User: The target is DNA polymerase III subunit chi from Methylophilus.

Target sequence: MTKIRFYTDVTDQVALIQHLVSQALSRQRQVTIYVPDRERALQLSEGLWLQFADSFFPNALADAEHAALAQVQLAWQPEQIRQDDLLFNCQATLPKFFSRFRHLFELIGTEEQEKVAGRQRWTFYRERGYEIQHMSKQ

Starting binder: MPISYKDLSPEDKEIADEVYERGYKSKKGFKVYLKVLKEAAKEGKSAIEFLYALYDALEELDNQ

The predicted pose of the binder on its target:
Amino acid sequence: MTKIRFYTDVTDQVALIQHLVSQALSRQRQVTIYVPDRERALQLSEGLWLQFADSFFPNALADAEHAALAQVQLAWQPEQIRQDDLLFNCQATLPKFFSRFRHLFELIGTEEQEKVAGRQRWTFYRERGYEIQHMSKQ
Amino acid sequence: MPISYKDLSPEDKEIADEVYERGYKSKKGFKVYLKVLKEAAKEGKSAIEFLYALYDALEELDNQ
Repeated sequence: MTKIRFYTDVTDQVALIQHLVSQALSRQRQVTIYVPDRERALQLSEGLWLQFADSFFPNALADAEHAALAQVQLAWQPEQIRQDDLLFNCQATLPKFFSRFRHLFELIGTEEQEKVAGRQRWTFYRERGYEIQHMSKQ
Repeated sequence: MPISYKDLSPEDKEIADEVYERGYKSKKGFKVYLKVLKEAAKEGKSAIEFLYALYDALEELDNQ
């Protein structure tokens, strides 16, 4: 059963993702990052490359020829999902495929519209009996 | 202390940009990237040492 974490009031999404990816990679985990569209996926891929602490994190856009070789994959459509380990949700919508994954991390920014959408997804998961952990971050 | 792109010298930034373009955008380049990363980790190379090793490997790939 998928374990769910909510990160709220996220002011620097790239920094949070870099931290979480670093932890996941140290534990030999696979990461799918779900973003709104290809442009945002590319920006994030470049951001991870450009803001790497001590490493150049190997990642790939889900439509790349080499995507299946990458431990960290950036996707924006449900049909692109290949993994079943860690899912980072960076869309405002519910990722309907989330139950396929061992862990779901919901990353909620500071904008009111994001908070409203995030509360709706929280309610949906809670009503279905999922275990939810709230990670308060300011 | 971690090193970020903004802290790189202008020369090192040019290398990082070139490596990103050549290593991330093709299957052949990405395979070289993963191989060099694995070797650098085994040898305990710094991020900068890895970056230049990868640049050299990508240059050799283009010359084959």

Expert: All structures and binding effects described here are computer predictions, not laboratory measurements.

User: What does Tyr5Ile+Tyr33Lys do to the binder?

Expert: Tyr5, in the opening loop, touches target Leu50, while Tyr33 in helix 2 meets target Trp49, Phe56 and Pro58. Predicted binding is weaker, so the starting design stays. The mutant cannot be placed reliably on the target, leaving the cause unclear.

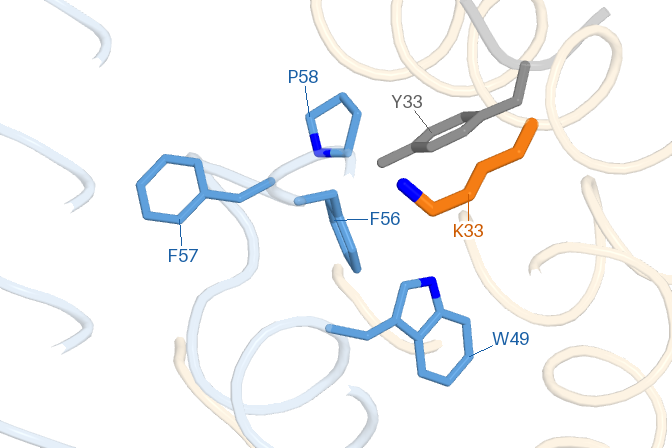
Tyr33Lys, with the old side chain gray, the new one orange, and target Trp49, Phe56 and Pro58 blue. Only one of the repeated predictions is pictured each time, with dashes for its possible hydrogen bonds; the discussion ignores those that don't recur across predictions.

User: And Pro2Leu+Lys27Asn?

Expert: Loop residue Pro2 rests on target Ala53, and Lys27 in helix 2 on target Glu65 and His66. Computed binding goes down from the start. With no dependable bound structure, neither replacement can be singled out.

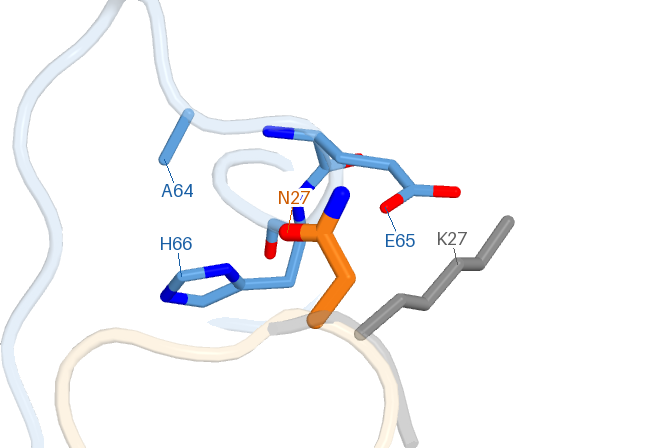
Lys27Asn, overlaid on the earlier pose, near target Glu65 and His66.

User: What about Tyr5Phe+Tyr24Gln+Lys27Glu+Leu37Tyr?

Expert: Tyr5 and Lys27 sit as described. Tyr24 in helix 1 contacts target Trp49, Phe57, Asn59 and His66, and Leu37 in helix 2 touches target Pro58. Predicted binding is stronger, making this the best design so far.

Phe5 still meets target Leu50, Gln24 hydrogen-bonds to target His66 and the Asn59 backbone, and Glu27 lies against target His66 and Leu69. Tyr37 spans target Phe56, Phe57 and Pro58. Its broad ring may cover that nonpolar loop better, though no replacement is tested alone.

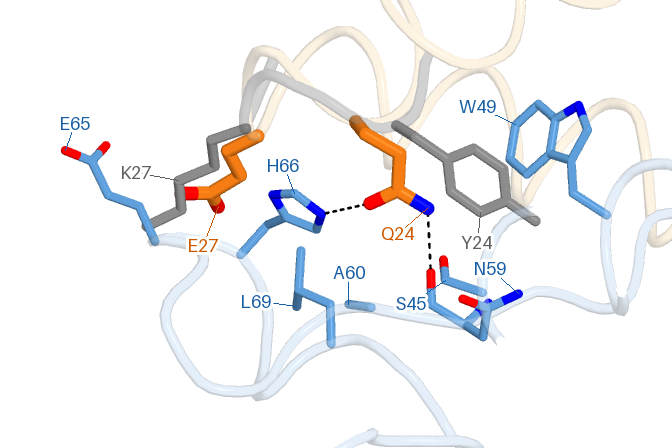
Tyr24Gln+Lys27Glu near target Asn59, His66 and Leu69.

User: From there, what does Phe30Gln do?

Expert: Phe30 in helix 2 nestles among target Asn59, His66, Leu69 and Ala70. The replacement is predicted to be very damaging and is dropped. No reliable pose emerges, but a polar amide is probably a poor substitute for a ring on this partly hydrophobic patch.

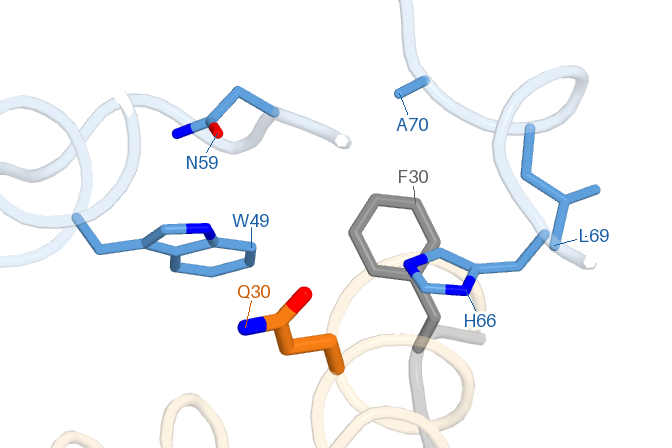
Phe30Gln among target Asn59, His66, Leu69 and Ala70.

User: And Tyr33Val+Leu54Met?

Expert: Tyr33 touches target Trp49 and Pro58 and hydrogen-bonds to the target backbone at Phe56 and Phe57. Leu54 in helix 3 also meets target Trp49. The predicted effect is negative. The binder shifts, with Val33 retaining only target Trp49 and Met54 moving to target Phe56. Either replacement could be responsible.

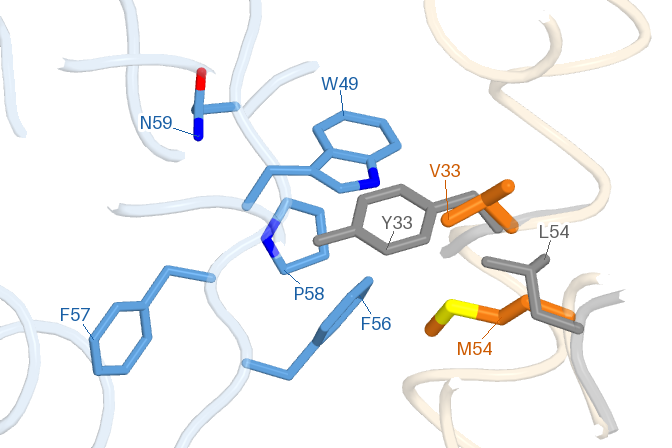
Tyr33Val+Leu54Met near target Trp49, Phe56 and Pro58.

User: How does Tyr20Asn fare?

Expert: Tyr20 in helix 1 hydrogen-bonds to target Ser45 and lies along target Glu46 and Trp49. Computed binding goes down. Asn20 keeps only the contact with target Trp49, suggesting it is too short to span this stretch of helix.

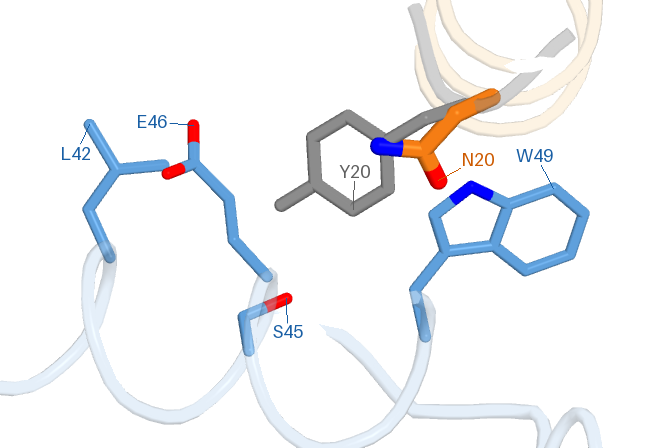
Tyr20Asn beside target Ser45, Glu46 and Trp49.

User: What about Ile3Lys+Gly23Ala+Gln24Tyr+Glu27Lys?

Expert: Loop residue Ile3 grazes target Phe52 and Ala53, and Gly23 in helix 1 grazes target Trp49 and His66. Gln24 and Glu27 together engage target Asn59, His66 and Leu69. Predicted binding is weaker. Lys3 remains peripheral, Ala23 has no lasting partner, and the restored Tyr24 and Lys27 both miss target His66, which may contribute.

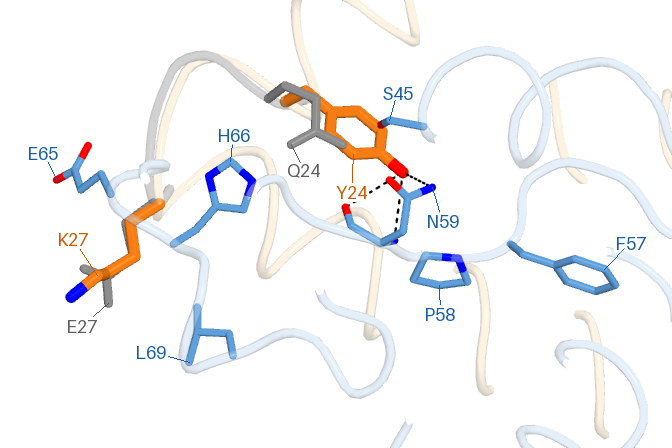
Gln24Tyr+Glu27Lys near target Asn59, Glu65, His66 and Leu69.

User: And Phe30Glu+Tyr33Ile?

Expert: Phe30 covers the patch around target Leu69, and Tyr33 meets target Trp49 and the Phe56 to Pro58 loop. Computed binding goes down sharply, with no trustworthy pose. Burying a charge at binder position 30 may be costly, but both rings are removed together.

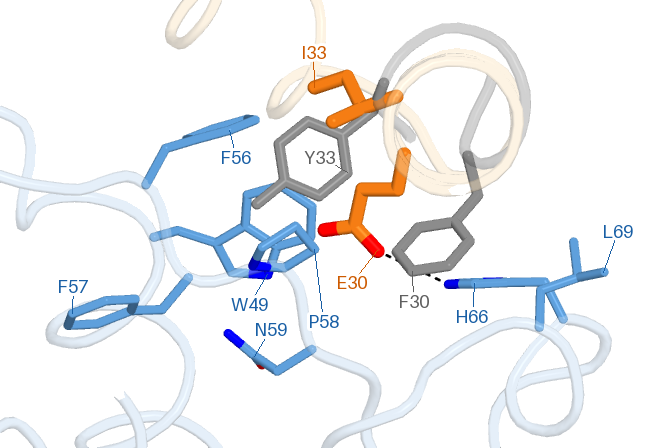
Phe30Glu+Tyr33Ile near target Trp49, Pro58, His66 and Leu69.

User: What does Ala16Leu do?

Expert: Ala16 in helix 1 just brushes target Trp49 and Leu50. The replacement is predicted to be damaging. Leu16 reaches target Leu50 and Phe56, so added contact is no guarantee of improvement; its bulk may crowd the interface.

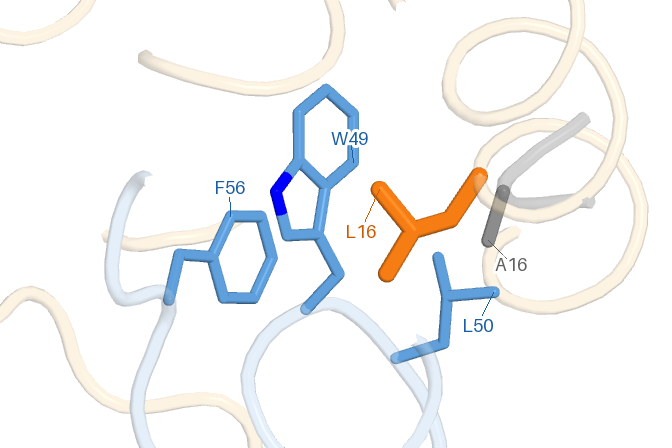
Ala16Leu beside target Trp49, Leu50 and Phe56.

User: And Asp17Phe+Leu54Met?

Expert: Asp17 in helix 1 skims target Leu50, and Leu54 rests on target Trp49. Predicted binding is weaker, and the mutant's placement is too uncertain to show why.

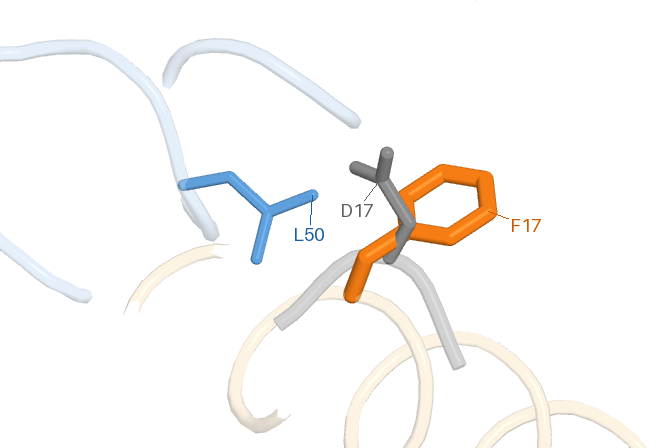
Asp17Phe beside target Leu50.

User: How about Tyr33Arg?

Expert: Tyr33 sits against target Trp49 and Pro58 while hydrogen-bonding to the target loop's backbone. The predicted effect is negative. Arg33 keeps the packing but loses those bonds. Binder Gln24 also loses its bond to target His66, and binder Glu21 approaches the like-charged target Glu46. A long, positive side chain may unsettle this largely nonpolar site.

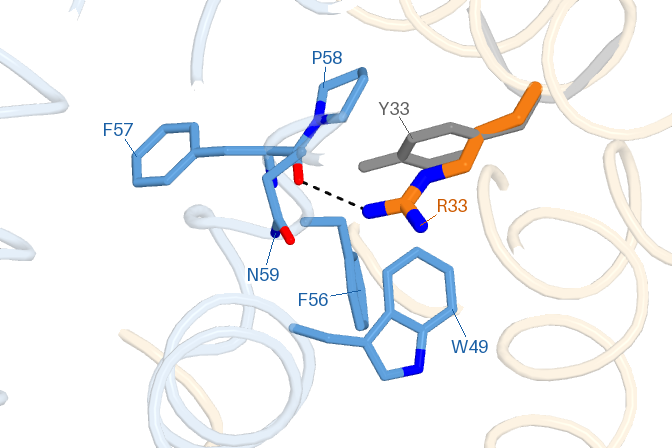
Tyr33Arg near target Trp49, Phe56, Phe57 and Pro58.

User: And Asp17Lys+Gly29Ala?

Expert: Asp17 lightly touches target Leu50, while Gly29 in helix 2 has no consistent target partner. Computed binding goes up, and this becomes the best design so far. The contacts explain little: Lys17 only grazes target Glu46, and Ala29 gains none. A better charge match or a steadier helix could contribute.

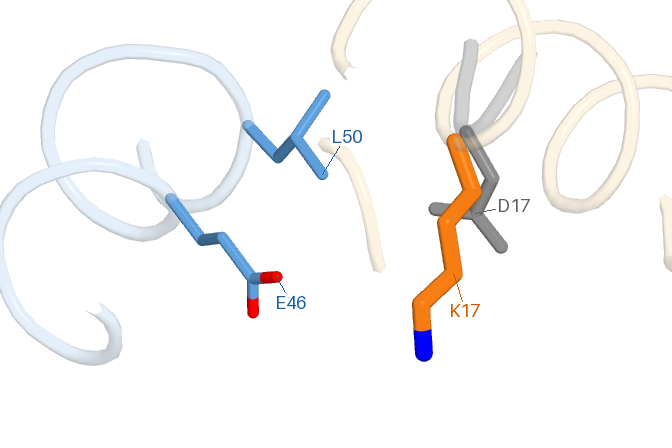
Asp17Lys near target Glu46 and Leu50.

User: What does Tyr33Asn do to that design?

Expert: Tyr33 still contacts target Trp49 and Pro58 and the backbone of target Phe56 and Phe57. The replacement is predicted to be advantageous and is carried forward.

Asn33 touches only target Pro58, but binder Phe5, Leu8 and Ala16 gain contacts with target Phe52, Ala53 and Phe56, respectively. A small, neutral polar residue may let the binder settle differently, outweighing the lost hydrogen bonds.

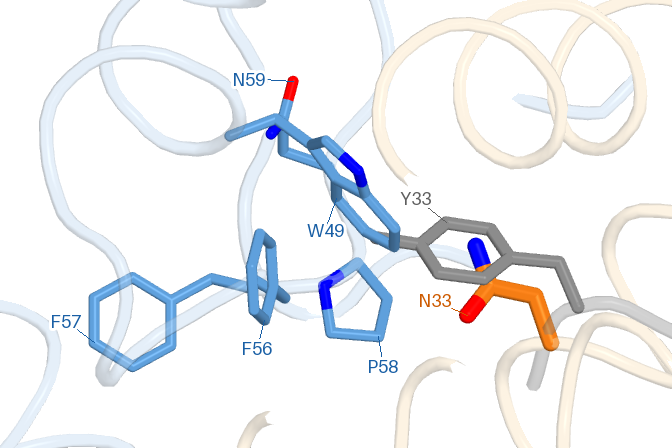
Tyr33Asn near target Trp49, Phe56, Phe57 and Pro58.

User: And Phe30Tyr?

Expert: Phe30 now contacts target Pro58, Asn59, His66, Leu69 and Ala70. Predicted binding is weaker than for the best design so far. Tyr30 gains a hydrogen bond to the target Asn59 backbone but loses target Pro58, and binder Phe5 leaves target Phe52. Accommodating the hydroxyl seems to cost more than the bond returns.

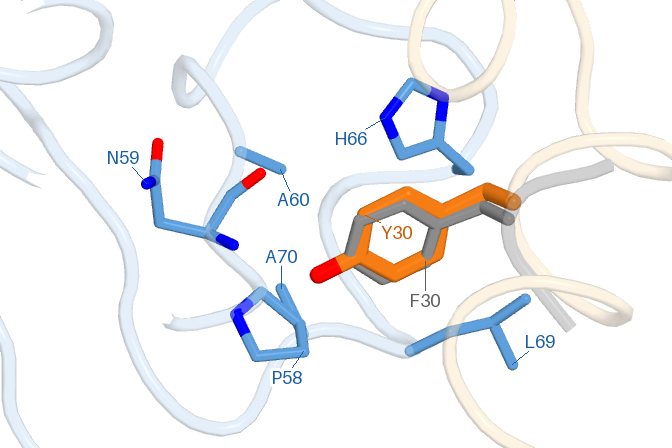
Phe30Tyr among target Pro58, Asn59, His66 and Leu69.

User: What about Tyr20His+Leu34Ile?

Expert: Tyr20 lies along target Ser45, Glu46 and Trp49, and Leu34 in helix 2 bridges target Pro58 and Leu69. Computed binding goes down steeply. His20 still hydrogen-bonds to target Ser45 but no longer packs against it, and Ile34 loses target Pro58. Looser packing may matter, though these modest changes hardly explain so large a drop.

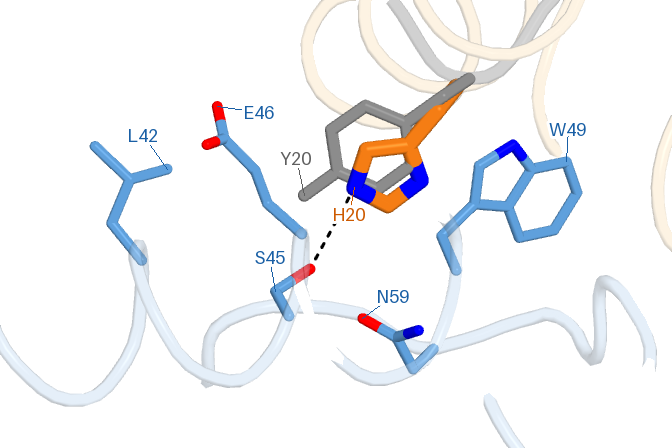
Tyr20His beside target Ser45, Glu46 and Trp49.

User: And Ser4Trp+Lys17Ile?

Expert: Loop residue Ser4 brushes target Gln51 and Ala53, and Lys17 now rests on target Leu50. The predicted effect is positive, giving a new best design so far. Trp4 meets target Phe52, Ile17 keeps target Leu50, and binder Phe5 reaches target Phe56, although binder Gln24 loses its hydrogen bonds to the target. Together, the replacements plausibly bury more hydrophobic surface.

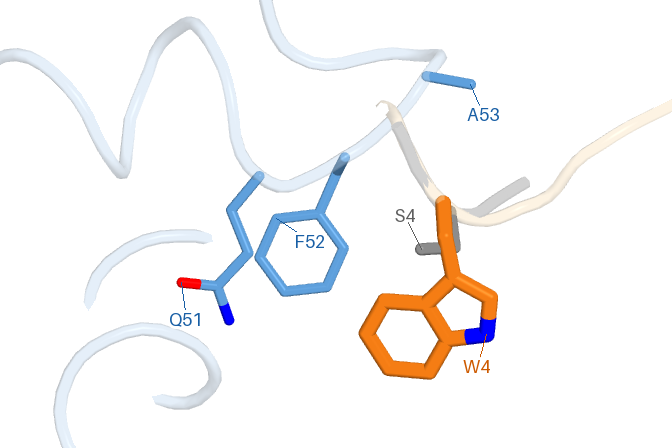
Ser4Trp beside target Gln51, Phe52 and Ala53.

User: How does Ala16Leu+Phe50Gly fare?

Expert: Ala16 touches target Phe56, and Phe50 in helix 3 contacts target Trp49 and Phe56. Predicted binding is much weaker. Leu16 meets target Trp49 and Leu50, Gly50 scarcely reaches target Phe56, and binder Phe5 and Ile17 lose contacts. Removing the ring may compound the penalty seen earlier for Ala16Leu alone.

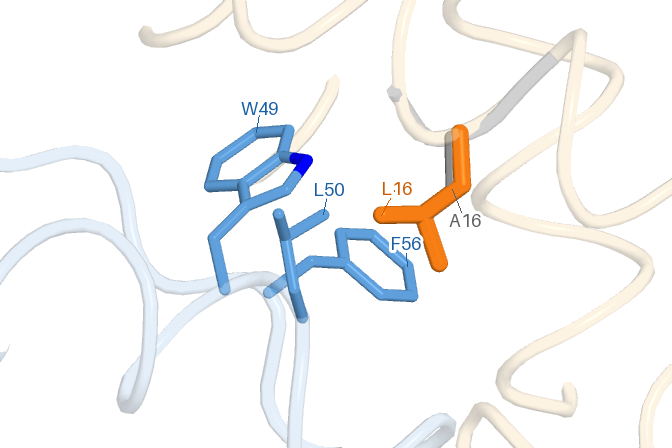
Ala16Leu near target Trp49, Leu50 and Phe56.

User: And Asn33Trp?

Expert: Asn33 touches just target Pro58. This replacement is predicted to be highly damaging. Trp33 adds target Trp49 and Phe57 and a hydrogen bond to the target Phe56 backbone. However, binder Phe5 loses target Phe52 and Phe56, and binder Ile17 loses target Leu50. The large ring may gain local contact at the expense of the wider fit.

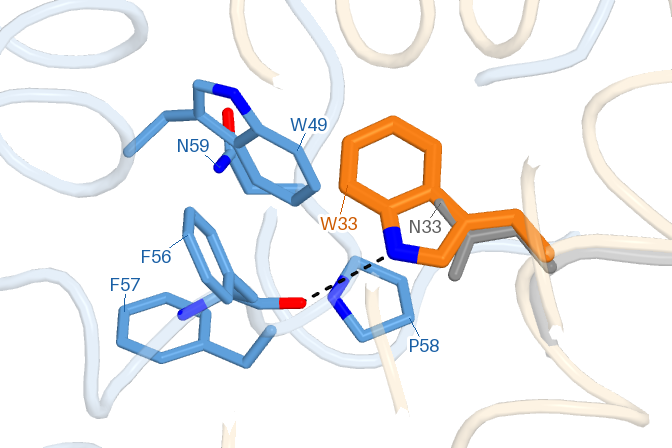
Asn33Trp near target Trp49, Phe56, Phe57 and Pro58.

User: What about Ile3Phe+Tyr20Ser?

Expert: Ile3 forms a backbone hydrogen bond with target Ala53, and Tyr20 engages target Ser45, Glu46 and Trp49. The predicted effect is strongly negative, with no reliable bound structure. Shortening binder residue 20 is a plausible cause, given Tyr20Asn, but Phe3 may contribute.

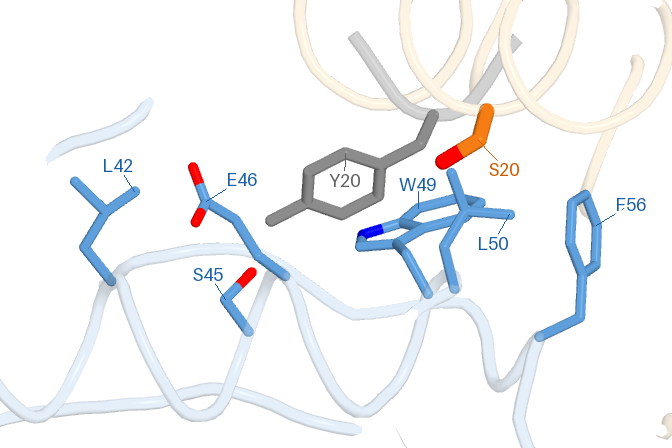
Tyr20Ser beside target Ser45, Glu46 and Trp49.

User: Which design is best overall?

Expert: The one obtained with Ser4Trp+Lys17Ile. Relative to the start, it carries Ser4Trp+Tyr5Phe+Asp17Ile+Tyr24Gln+Lys27Glu+Gly29Ala+Tyr33Asn+Leu37Tyr. Its predicted binding is far stronger, and its interface is modelled with confidence.

Final binder: MPIWFKDLSPEDKEIAIEVYERGQKSEKAFKVNLKVYKEAAKEGKSAIEFLYALYDALEELDNQ

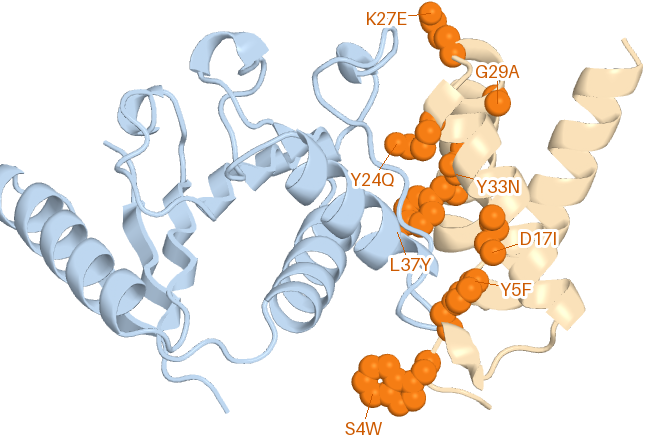
The final complex, with the target pale blue, the binder pale orange and side chains that differ from the start as orange spheres.

User: What does this target want from a binder?

Expert: The predictions favor hydrophobic coverage of target Trp49, Leu50, Phe52, Phe56, Pro58 and Leu69. The clearest binder anchors are Phe30, a plain aromatic ring near target Pro58, His66 and Leu69, and Tyr20, which combines packing with a hydrogen bond to target Ser45. Binder Trp4, Phe5, Ile17, Leu34, Tyr37 and Phe50 extend the nonpolar surface, though their support comes only from combined replacements.

The predictions also favor keeping some binder positions compact: alanine over leucine at 16, and asparagine over tyrosine, arginine or tryptophan at 33. They argue against polar groups at 30, short side chains at 20, and bulk that adds local contacts while disturbing the rest of the interface.